# Mutating a minibinder against a Nematocida dUTPase

The target is deoxyuridine 5'-triphosphate nucleotidohydrolase (dUTPase) from Nematocida.

Target sequence: MTKERKEFKVKLLNDNAACPRIATSASAGYDLYAMKDGVIEPGTRQKIDLGCSIEIPEGYYGQICSRSSLSFKYGIMSMAGVIDSDYRGELAVLLYNSGNEPFKYLKGDRIAQMVIIKIFTEQPILVTEVSTTDRSSGGFGSTGN

Starting binder: GPVVDQAKRAIRRIMRSGLSNAEKLDAIDNVIDELVDENRDDIPVKRQLNALRDAAKRWFAAQ

Predicted starting complex, target first:
């Protein structure tokens, strides 16, 4: 039985929005584009609406992540950012400016990325013991067995 | 200016290529995204670069 192909669907909610985009086949995430100009002052956070509604396939979630270049050069960090597969509201990013200078962005700038990640969603099973592994409880001096 | 002229030359090269329309749009996005990243602090240049991208998208949407 051939498994049906999963799809990542995007609806643009206005003319200023841009579709998320993987830049190269080696990229882990979809670049997320600002739909208008803005400034994030040092030490503040800002919710930035992206003007799209998305459909992440069941069994996956979207993880909003910083772009490494923005984090390294300007101290821009993503906060929050778990996007559930049943979320249909407007996609937004929450960015924090940990730097000492205002961060200016324009419509069309790549301000964050989203990685779509396959996940396990079963409820946990409460047990009295867990299995033994070679790493056991971890760290220094693992006992084994 | 010279960055915008570079972008225009790259776009013309892409448009004349044998790539499919989807491949051309992808290549244009890559050129513009790279130049925008390299010129992040130059607001007028970034505006012009993004305008070139938007024009290309409109042109392909009309085909």
């Amino acid at each position: 039985m051939t498994k049906e192909r999963k799809e990542f669907k995007v609806k643009l909610l206005n003319d200023n929005a841009a579709c998320p985009r993987i830049a190269t086949s080696a990229s882990a995430g979809y670049d997320l584009y600002a739909m208008k100009d803005g400034v994030i002052e040092p030490g503040t956070r800002q919710k930035i609406d992206l003007g799209c509604s998305i459909e992440i396939p069941e069994g996956y979630y979207g993880q909003i992540c910083s772009r490494s270049s923005l984090s390294f050069k300007y101290g821009i960090m993503s906060m929050a950012g778990v996007i559930d597969s049943d979320y249909r509201g407007e996609l937004a990013v929450l960015l924090y400016n940990s730097g000492n200078e205002p961060f200016k962005y324009l419509k069309g700038d790549r301000i964050a990325q989203m990685v779509i990640i396959k996940i396990f969603t079963e409820q946990p099973i409460l047990v009295t013991e867990v299995s033994t592994t070679d790493r056991s409880s971890g760290g220094f001096g693992s006992t084994g067995n | 200016g010279p960055v915008v002229d570079q972008a225009k030359r790259a776009i013309r090269r892409i448009m004349r290529s044998g790539l499919s329309n989807a491949e051309k749009l992808d290549a244009i996005d890559n050129v513009i995204d790279e130049l925008v990243d390299e010129n992040r602090d130059d607001i007028p240049v970034k505006r012009q670069l993004n305008a070139l991208r938007d024009a290309a998208k409109r042109w392909f949407a009309a085909q």

Every structure and effect on binding described here is computed, not measured in an experiment.

## Round 1: D26W

Binder D26, on helix 2, holds target R21 through a salt bridge and a backbone hydrogen bond. When D26W is introduced into the starting design, predicted binding is essentially unchanged. The tryptophan packs against R21, which may offset the lost polar contacts. The mutation is not kept.

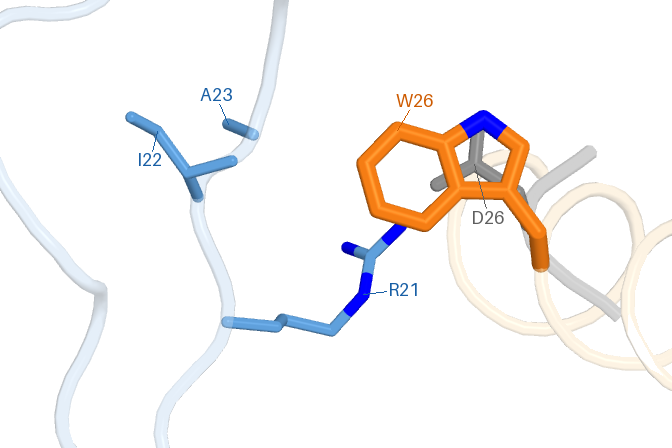
D26W beside target R21, I22 and A23, with the old side chain gray, the new one orange and target residues blue. Each close-up shows one of several predicted models, with close polar atoms joined by dashes; the description keeps to bonds found in a majority of the models.

## Round 2: N30Y

One turn along helix 2, binder N30 also hydrogen-bonds to target R21. Introduce N30Y and what you get is a decline in predicted binding. The complex cannot be modelled reliably, so it is only a guess that the ring is too bulky here. N30 stays.

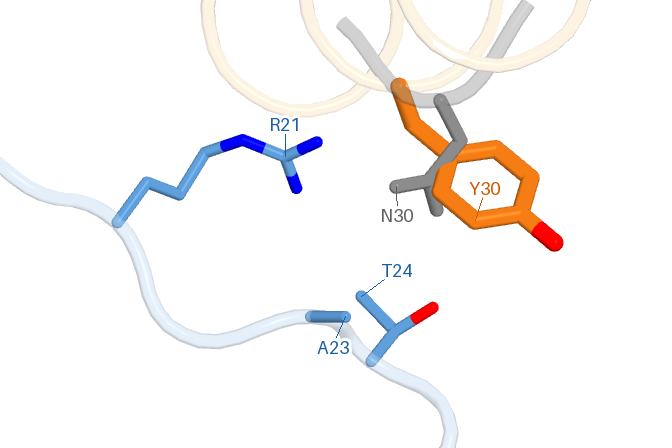
N30Y with target R21, A23 and T24.

## Round 3: R53N

Binder R53 reaches from helix 3 to hydrogen-bond with the backbone of target G108. By the model's reckoning, the R53N variant is a weaker binder than the running best. Its placement is too uncertain to read contacts from, though the loss of length or positive charge may matter. R53N is dropped.

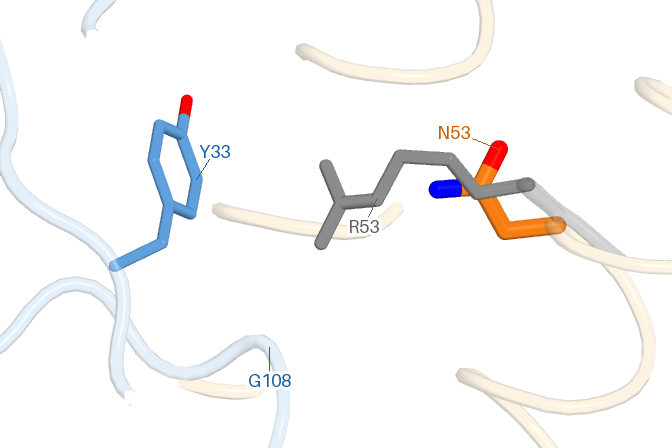
R53N near target Y33 and G108.

## Round 4: N50H

Binder N50, on helix 3, meets a target loop, hydrogen-bonding to the K107 backbone and resting against G108. Predicted binding for N50H: likely far better than that of the running best.

Histidine keeps both contacts, packs against target L106 and hydrogen-bonds to target D109. Meanwhile, binder R40 trades its salt bridge with D109 for a hydrogen bond to target S69. The imidazole ring probably suits this loop because it covers more surface while still serving polar partners. N50H is carried forward.

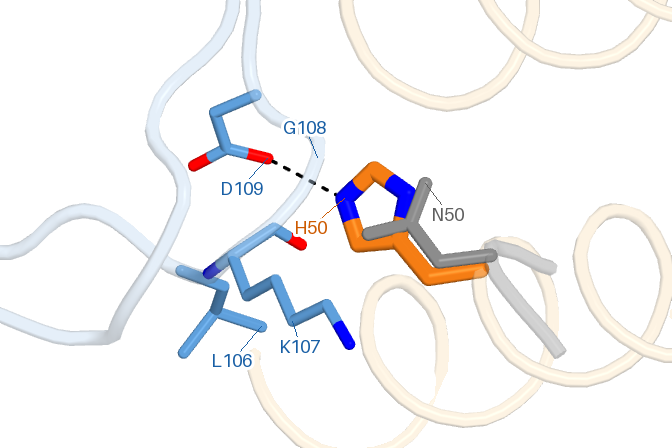
N50H against target L106, K107, G108 and D109.

## Round 5: D37G

The binder's D37, on helix 2, forms salt bridges with target R67 and R110. D37G is predicted to render the binder far less potent at binding the target than the running best. Glycine only grazes R110, and binder R40 loses its bond to target S69. Removing the countercharge for two arginines is the likely cost, and glycine may also loosen the helix. D37 stays.

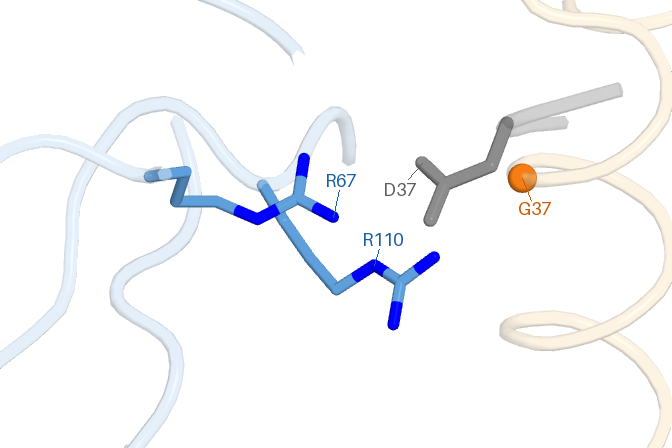
D37G with target R67 and R110.

## Round 6: D29Q/R40M

Binder D29, on helix 2, lies against target R21 and forms a salt bridge with it. Binder R40, in the loop before helix 3, hydrogen-bonds to target S69 but sits near the like charge of target R67. After D29Q/R40M, the binder is expected to hold the target more tightly than the running best does.

Q29 still touches R21, without the salt bridge, while M40 settles against target L70, Y74 and F103. Binder N30 gains a hydrogen bond to the target A23 backbone, and binder D41 and K46 gain packing against target Y74 and D109, respectively. Exchanging repulsion for hydrophobic contact is a plausible reason, but neither mutation is tested alone. Both are carried forward.

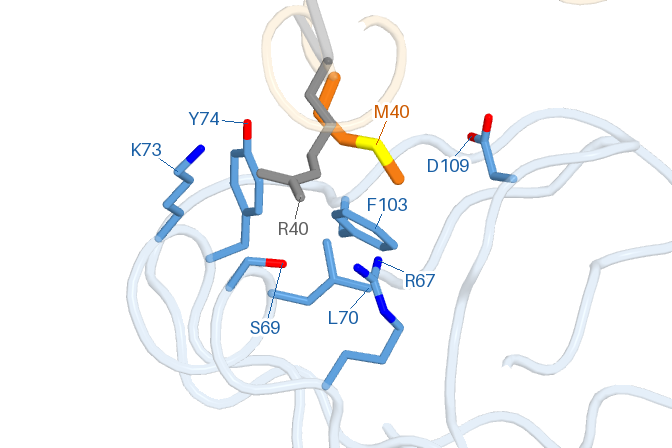
R40M among target R67, S69, L70, Y74 and F103.

## Round 7: I43Y

Binder I43, early in helix 3, leans on target L106. When I43Y is introduced into the running best, modelled binding stays about the same. Tyrosine reaches target K104 as well as L106, but binder H50 loses touch with L106 and binder R47 comes near the positive K104. These changes may cancel out. I43 stays.

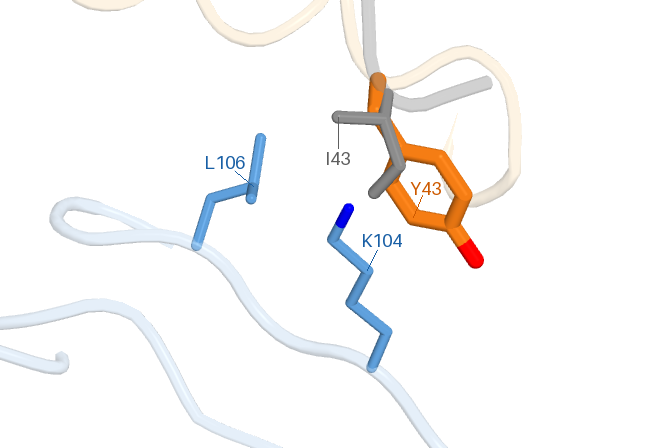
I43Y beside target K104 and L106.

## Round 8: M40L/K46Y

Binder M40 covers target L70, Y74 and F103, while K46, on binder helix 3, lies against target L106 and D109 and forms a salt bridge with the latter. Introduce M40L/K46Y and the prediction is a steep decline in binding. No dependable structure emerges to explain it. Tyrosine cannot replace lysine's charge, and branched leucine may fit less well than flexible methionine, but the effects cannot be separated. Neither is kept.

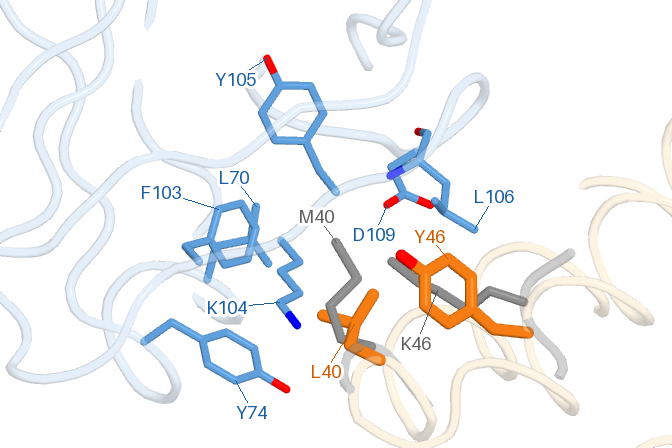
M40L/K46Y with target L70, Y74, F103, L106 and D109.

## Round 9: R53K

Binder R53 now both touches target G108 and hydrogen-bonds to its backbone. By the model's reckoning, the R53K variant binds more strongly than the running best. Lysine only brushes target Y33 and G108, so the contacts do not explain the gain. Together with R53N, this suggests that a long, positive side chain matters more than the hydrogen bond. R53K is carried forward.

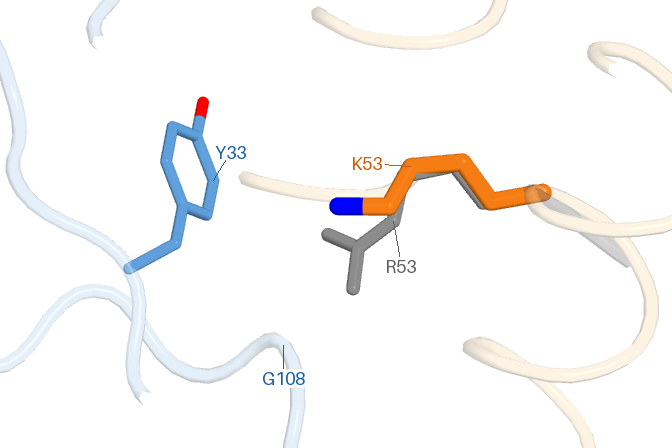
R53K near target Y33 and G108.

## Round 10: N30E/D33W

Binder N30 hydrogen-bonds to target R21. Its helix 2 neighbour D33 forms a salt bridge with R21, hydrogen-bonds to target Y33 and packs against target Y33 and R110. Computed binding for N30E/D33W: likely far worse than that of the running best.

E30 forms salt bridges with both arginines, and W33 lies against R21, Y33 and R110 while bonding to the target G108 backbone. However, binder D26 loses its backbone bond to R21, Q29 its packing there, and E34 its salt bridge with R110. The new contacts seem not to repay this disruption, though the round cannot apportion blame. Both mutations are dropped.

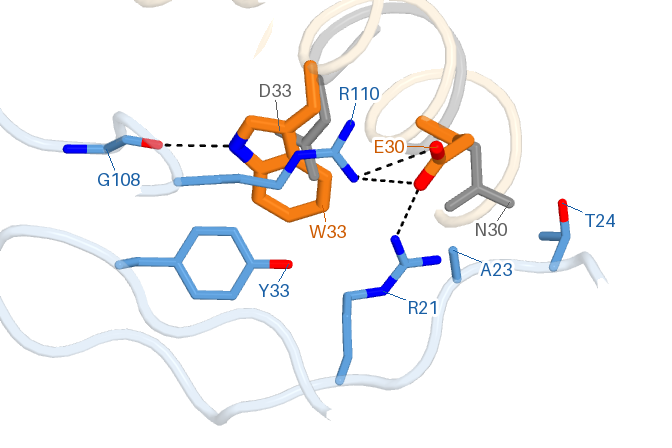
N30E/D33W with target R21, Y33, G108 and R110.

## Round 11: D37Y

Binder D37 still pairs with target R67 and R110. D37Y is expected to leave the binder much less potent at binding than the running best. Tyrosine rests on target S69, and both salt bridges vanish, as does the one from binder E34 to R110. A new bridge from binder D41 to target K73 apparently cannot compensate. As with glycine, the missing charge is the likely cause, and D37 stays.

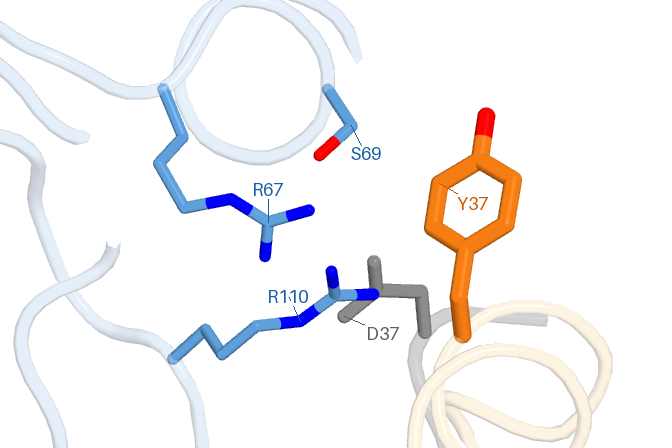
D37Y among target R67, S69 and R110.

## Round 12: H50N

Binder H50 packs against target L106 and G108 and hydrogen-bonds to target D109 and the K107 backbone. After H50N restores the starting residue, the modelled binder holds the target more loosely than the running best does. Asparagine keeps every contact except the one with L106, which suggests that histidine contributes through its shape as well as its hydrogen bonds. H50 stays.

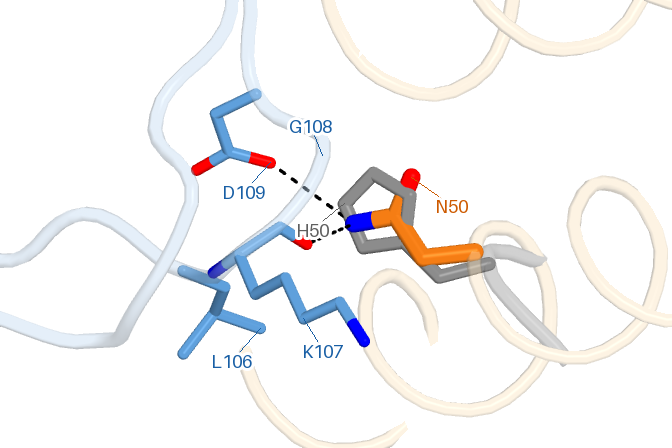
H50N against target L106, K107, G108 and D109.

## Round 13: D41W/H50Y

Binder loop residue D41 touches and hydrogen-bonds to target Y74, while binder H50 spans target L106 to D109. When D41W/H50Y is introduced into the running best, predicted binding is greatly weakened.

W41 keeps the packing against Y74 but not the hydrogen bond. Y50 bonds to target G108 and D109, giving up L106 and the K107 backbone. Tyrosine may be too long to sit as histidine does, but either mutation could be responsible. Neither is kept.

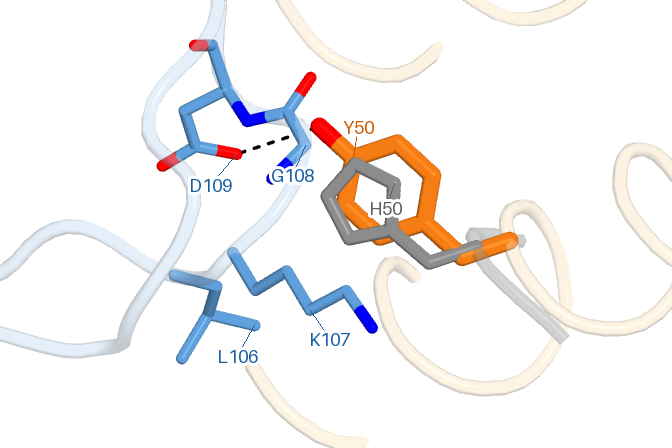
H50Y with target L106, K107, G108 and D109.

## Round 14: D33K

Binder D33 sits among target R21, Y33 and R110, pairing its charge with R21. Introduce D33K and what you get is a large drop in computed binding. Lysine still touches R110 but places a positive charge near both arginines, so repulsion is the probable cause. Binder E34 also loses its salt bridge to R110, and binder H50 its bond to target K107. D33 stays.

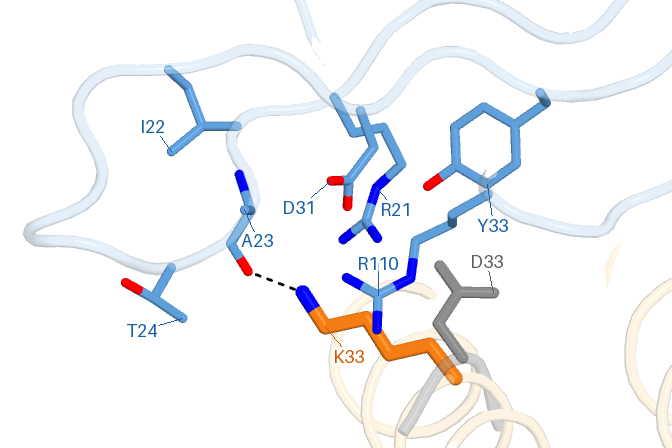
D33K near target R21, D31, Y33 and R110.

## Round 15: I43L

Binder I43 touches only target L106. By the model's reckoning, the I43L variant is about as good a binder as the running best. Leucine, like tyrosine, keeps that contact and adds target K104, so reaching K104 appears to bring little. I43L is not kept.

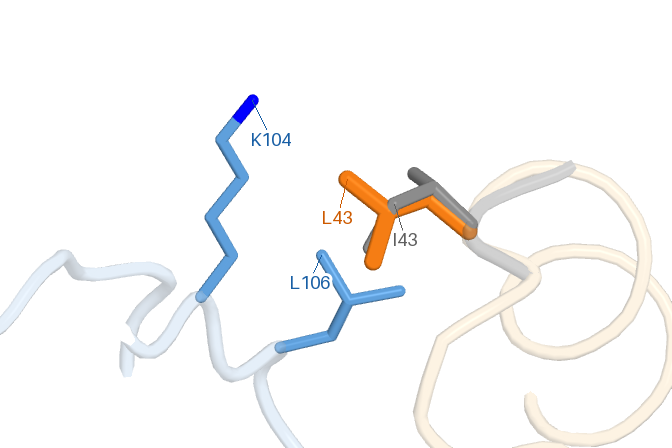
I43L beside target K104 and L106.

## Round 16: D33W

D33W now comes alone, replacing the binder aspartate that pairs with target R21 and hydrogen-bonds to target Y33. It is predicted to make the binder far less potent at binding than the running best.

Tryptophan makes the same contacts as in round 10, and again binder D26 loses its backbone bond to R21 and Q29 its packing. Binder H50 also loses its bond to target K107. D33W could therefore account for the earlier pair's decline. Taken with D33K, it suggests that this site needs a small, negative side chain. D33 stays.

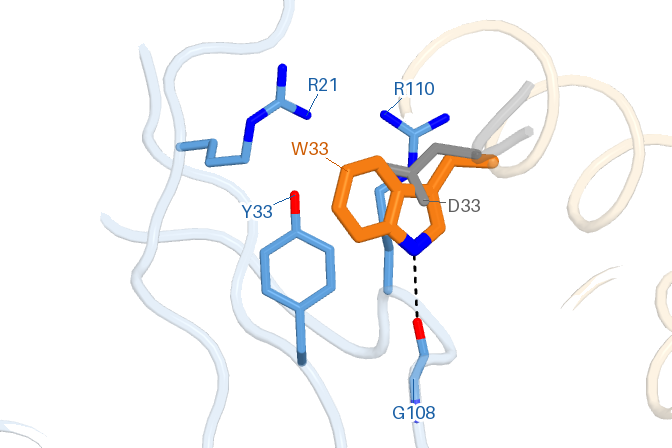
D33W with target R21, Y33, G108 and R110.

## Round 17: D37I

D37I puts a nonpolar side chain in place of the binder aspartate bridging target R67 and R110. After this mutation, the binder is predicted to hold the target far more loosely than the running best does. Isoleucine packs against target L70 but forms neither salt bridge. Glycine, tyrosine and isoleucine differ widely in shape, so their shared lack of charge is the simplest explanation. D37 stays.

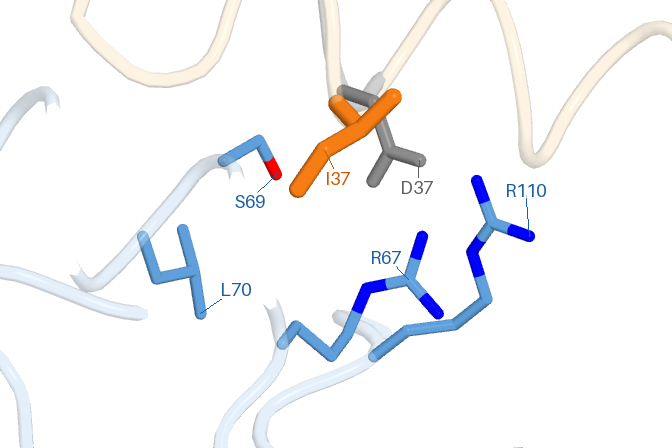
D37I among target R67, S69, L70 and R110.

## D29Q/R40M/N50H/R53K

The best design overall carries these four mutations and is predicted to bind far better than the start, with a confidently modelled interface.

Final binder: GPVVDQAKRAIRRIMRSGLSNAEKLDAIQNVIDELVDENMDDIPVKRQLHALKDAAKRWFAAQ

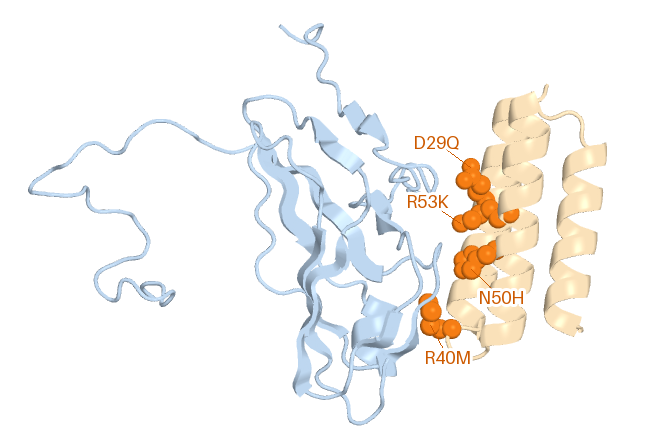
The final complex, with the target pale blue, the binder pale orange and the side chains changed by D29Q/R40M/N50H/R53K as orange spheres.

## What the target wants from a binder

The predictions favor an acidic face on helix 2, opposite target R21, R67 and R110. Binder D33 and D37 appear to anchor it, since every replacement tried is heavily penalized. Binder D26, N30 and E34 add polar contacts, though position 26 tolerates tryptophan and the best design does without a charge at 29.

In the binder's loop, the favored design sets a flexible hydrophobic residue, M40, against target L70 and Y74, with D41 hydrogen-bonding to Y74. The gain from M40 is seen only together with Q29.

On helix 3, facing target L106 to D109, the predictions favor histidine at 50, which combines packing with hydrogen bonds, and lysine over arginine or asparagine at 53. Binder K46 and R47 supply positive partners for target D109 and the target's own D37, respectively. Binder position 43 accepts isoleucine, leucine or tyrosine.

The changes to avoid, by these predictions, are tyrosine at binder position 30, the pairs M40L/K46Y and D41W/H50Y, and above all any loss of negative charge at 33 or 37, even in exchange for new packing.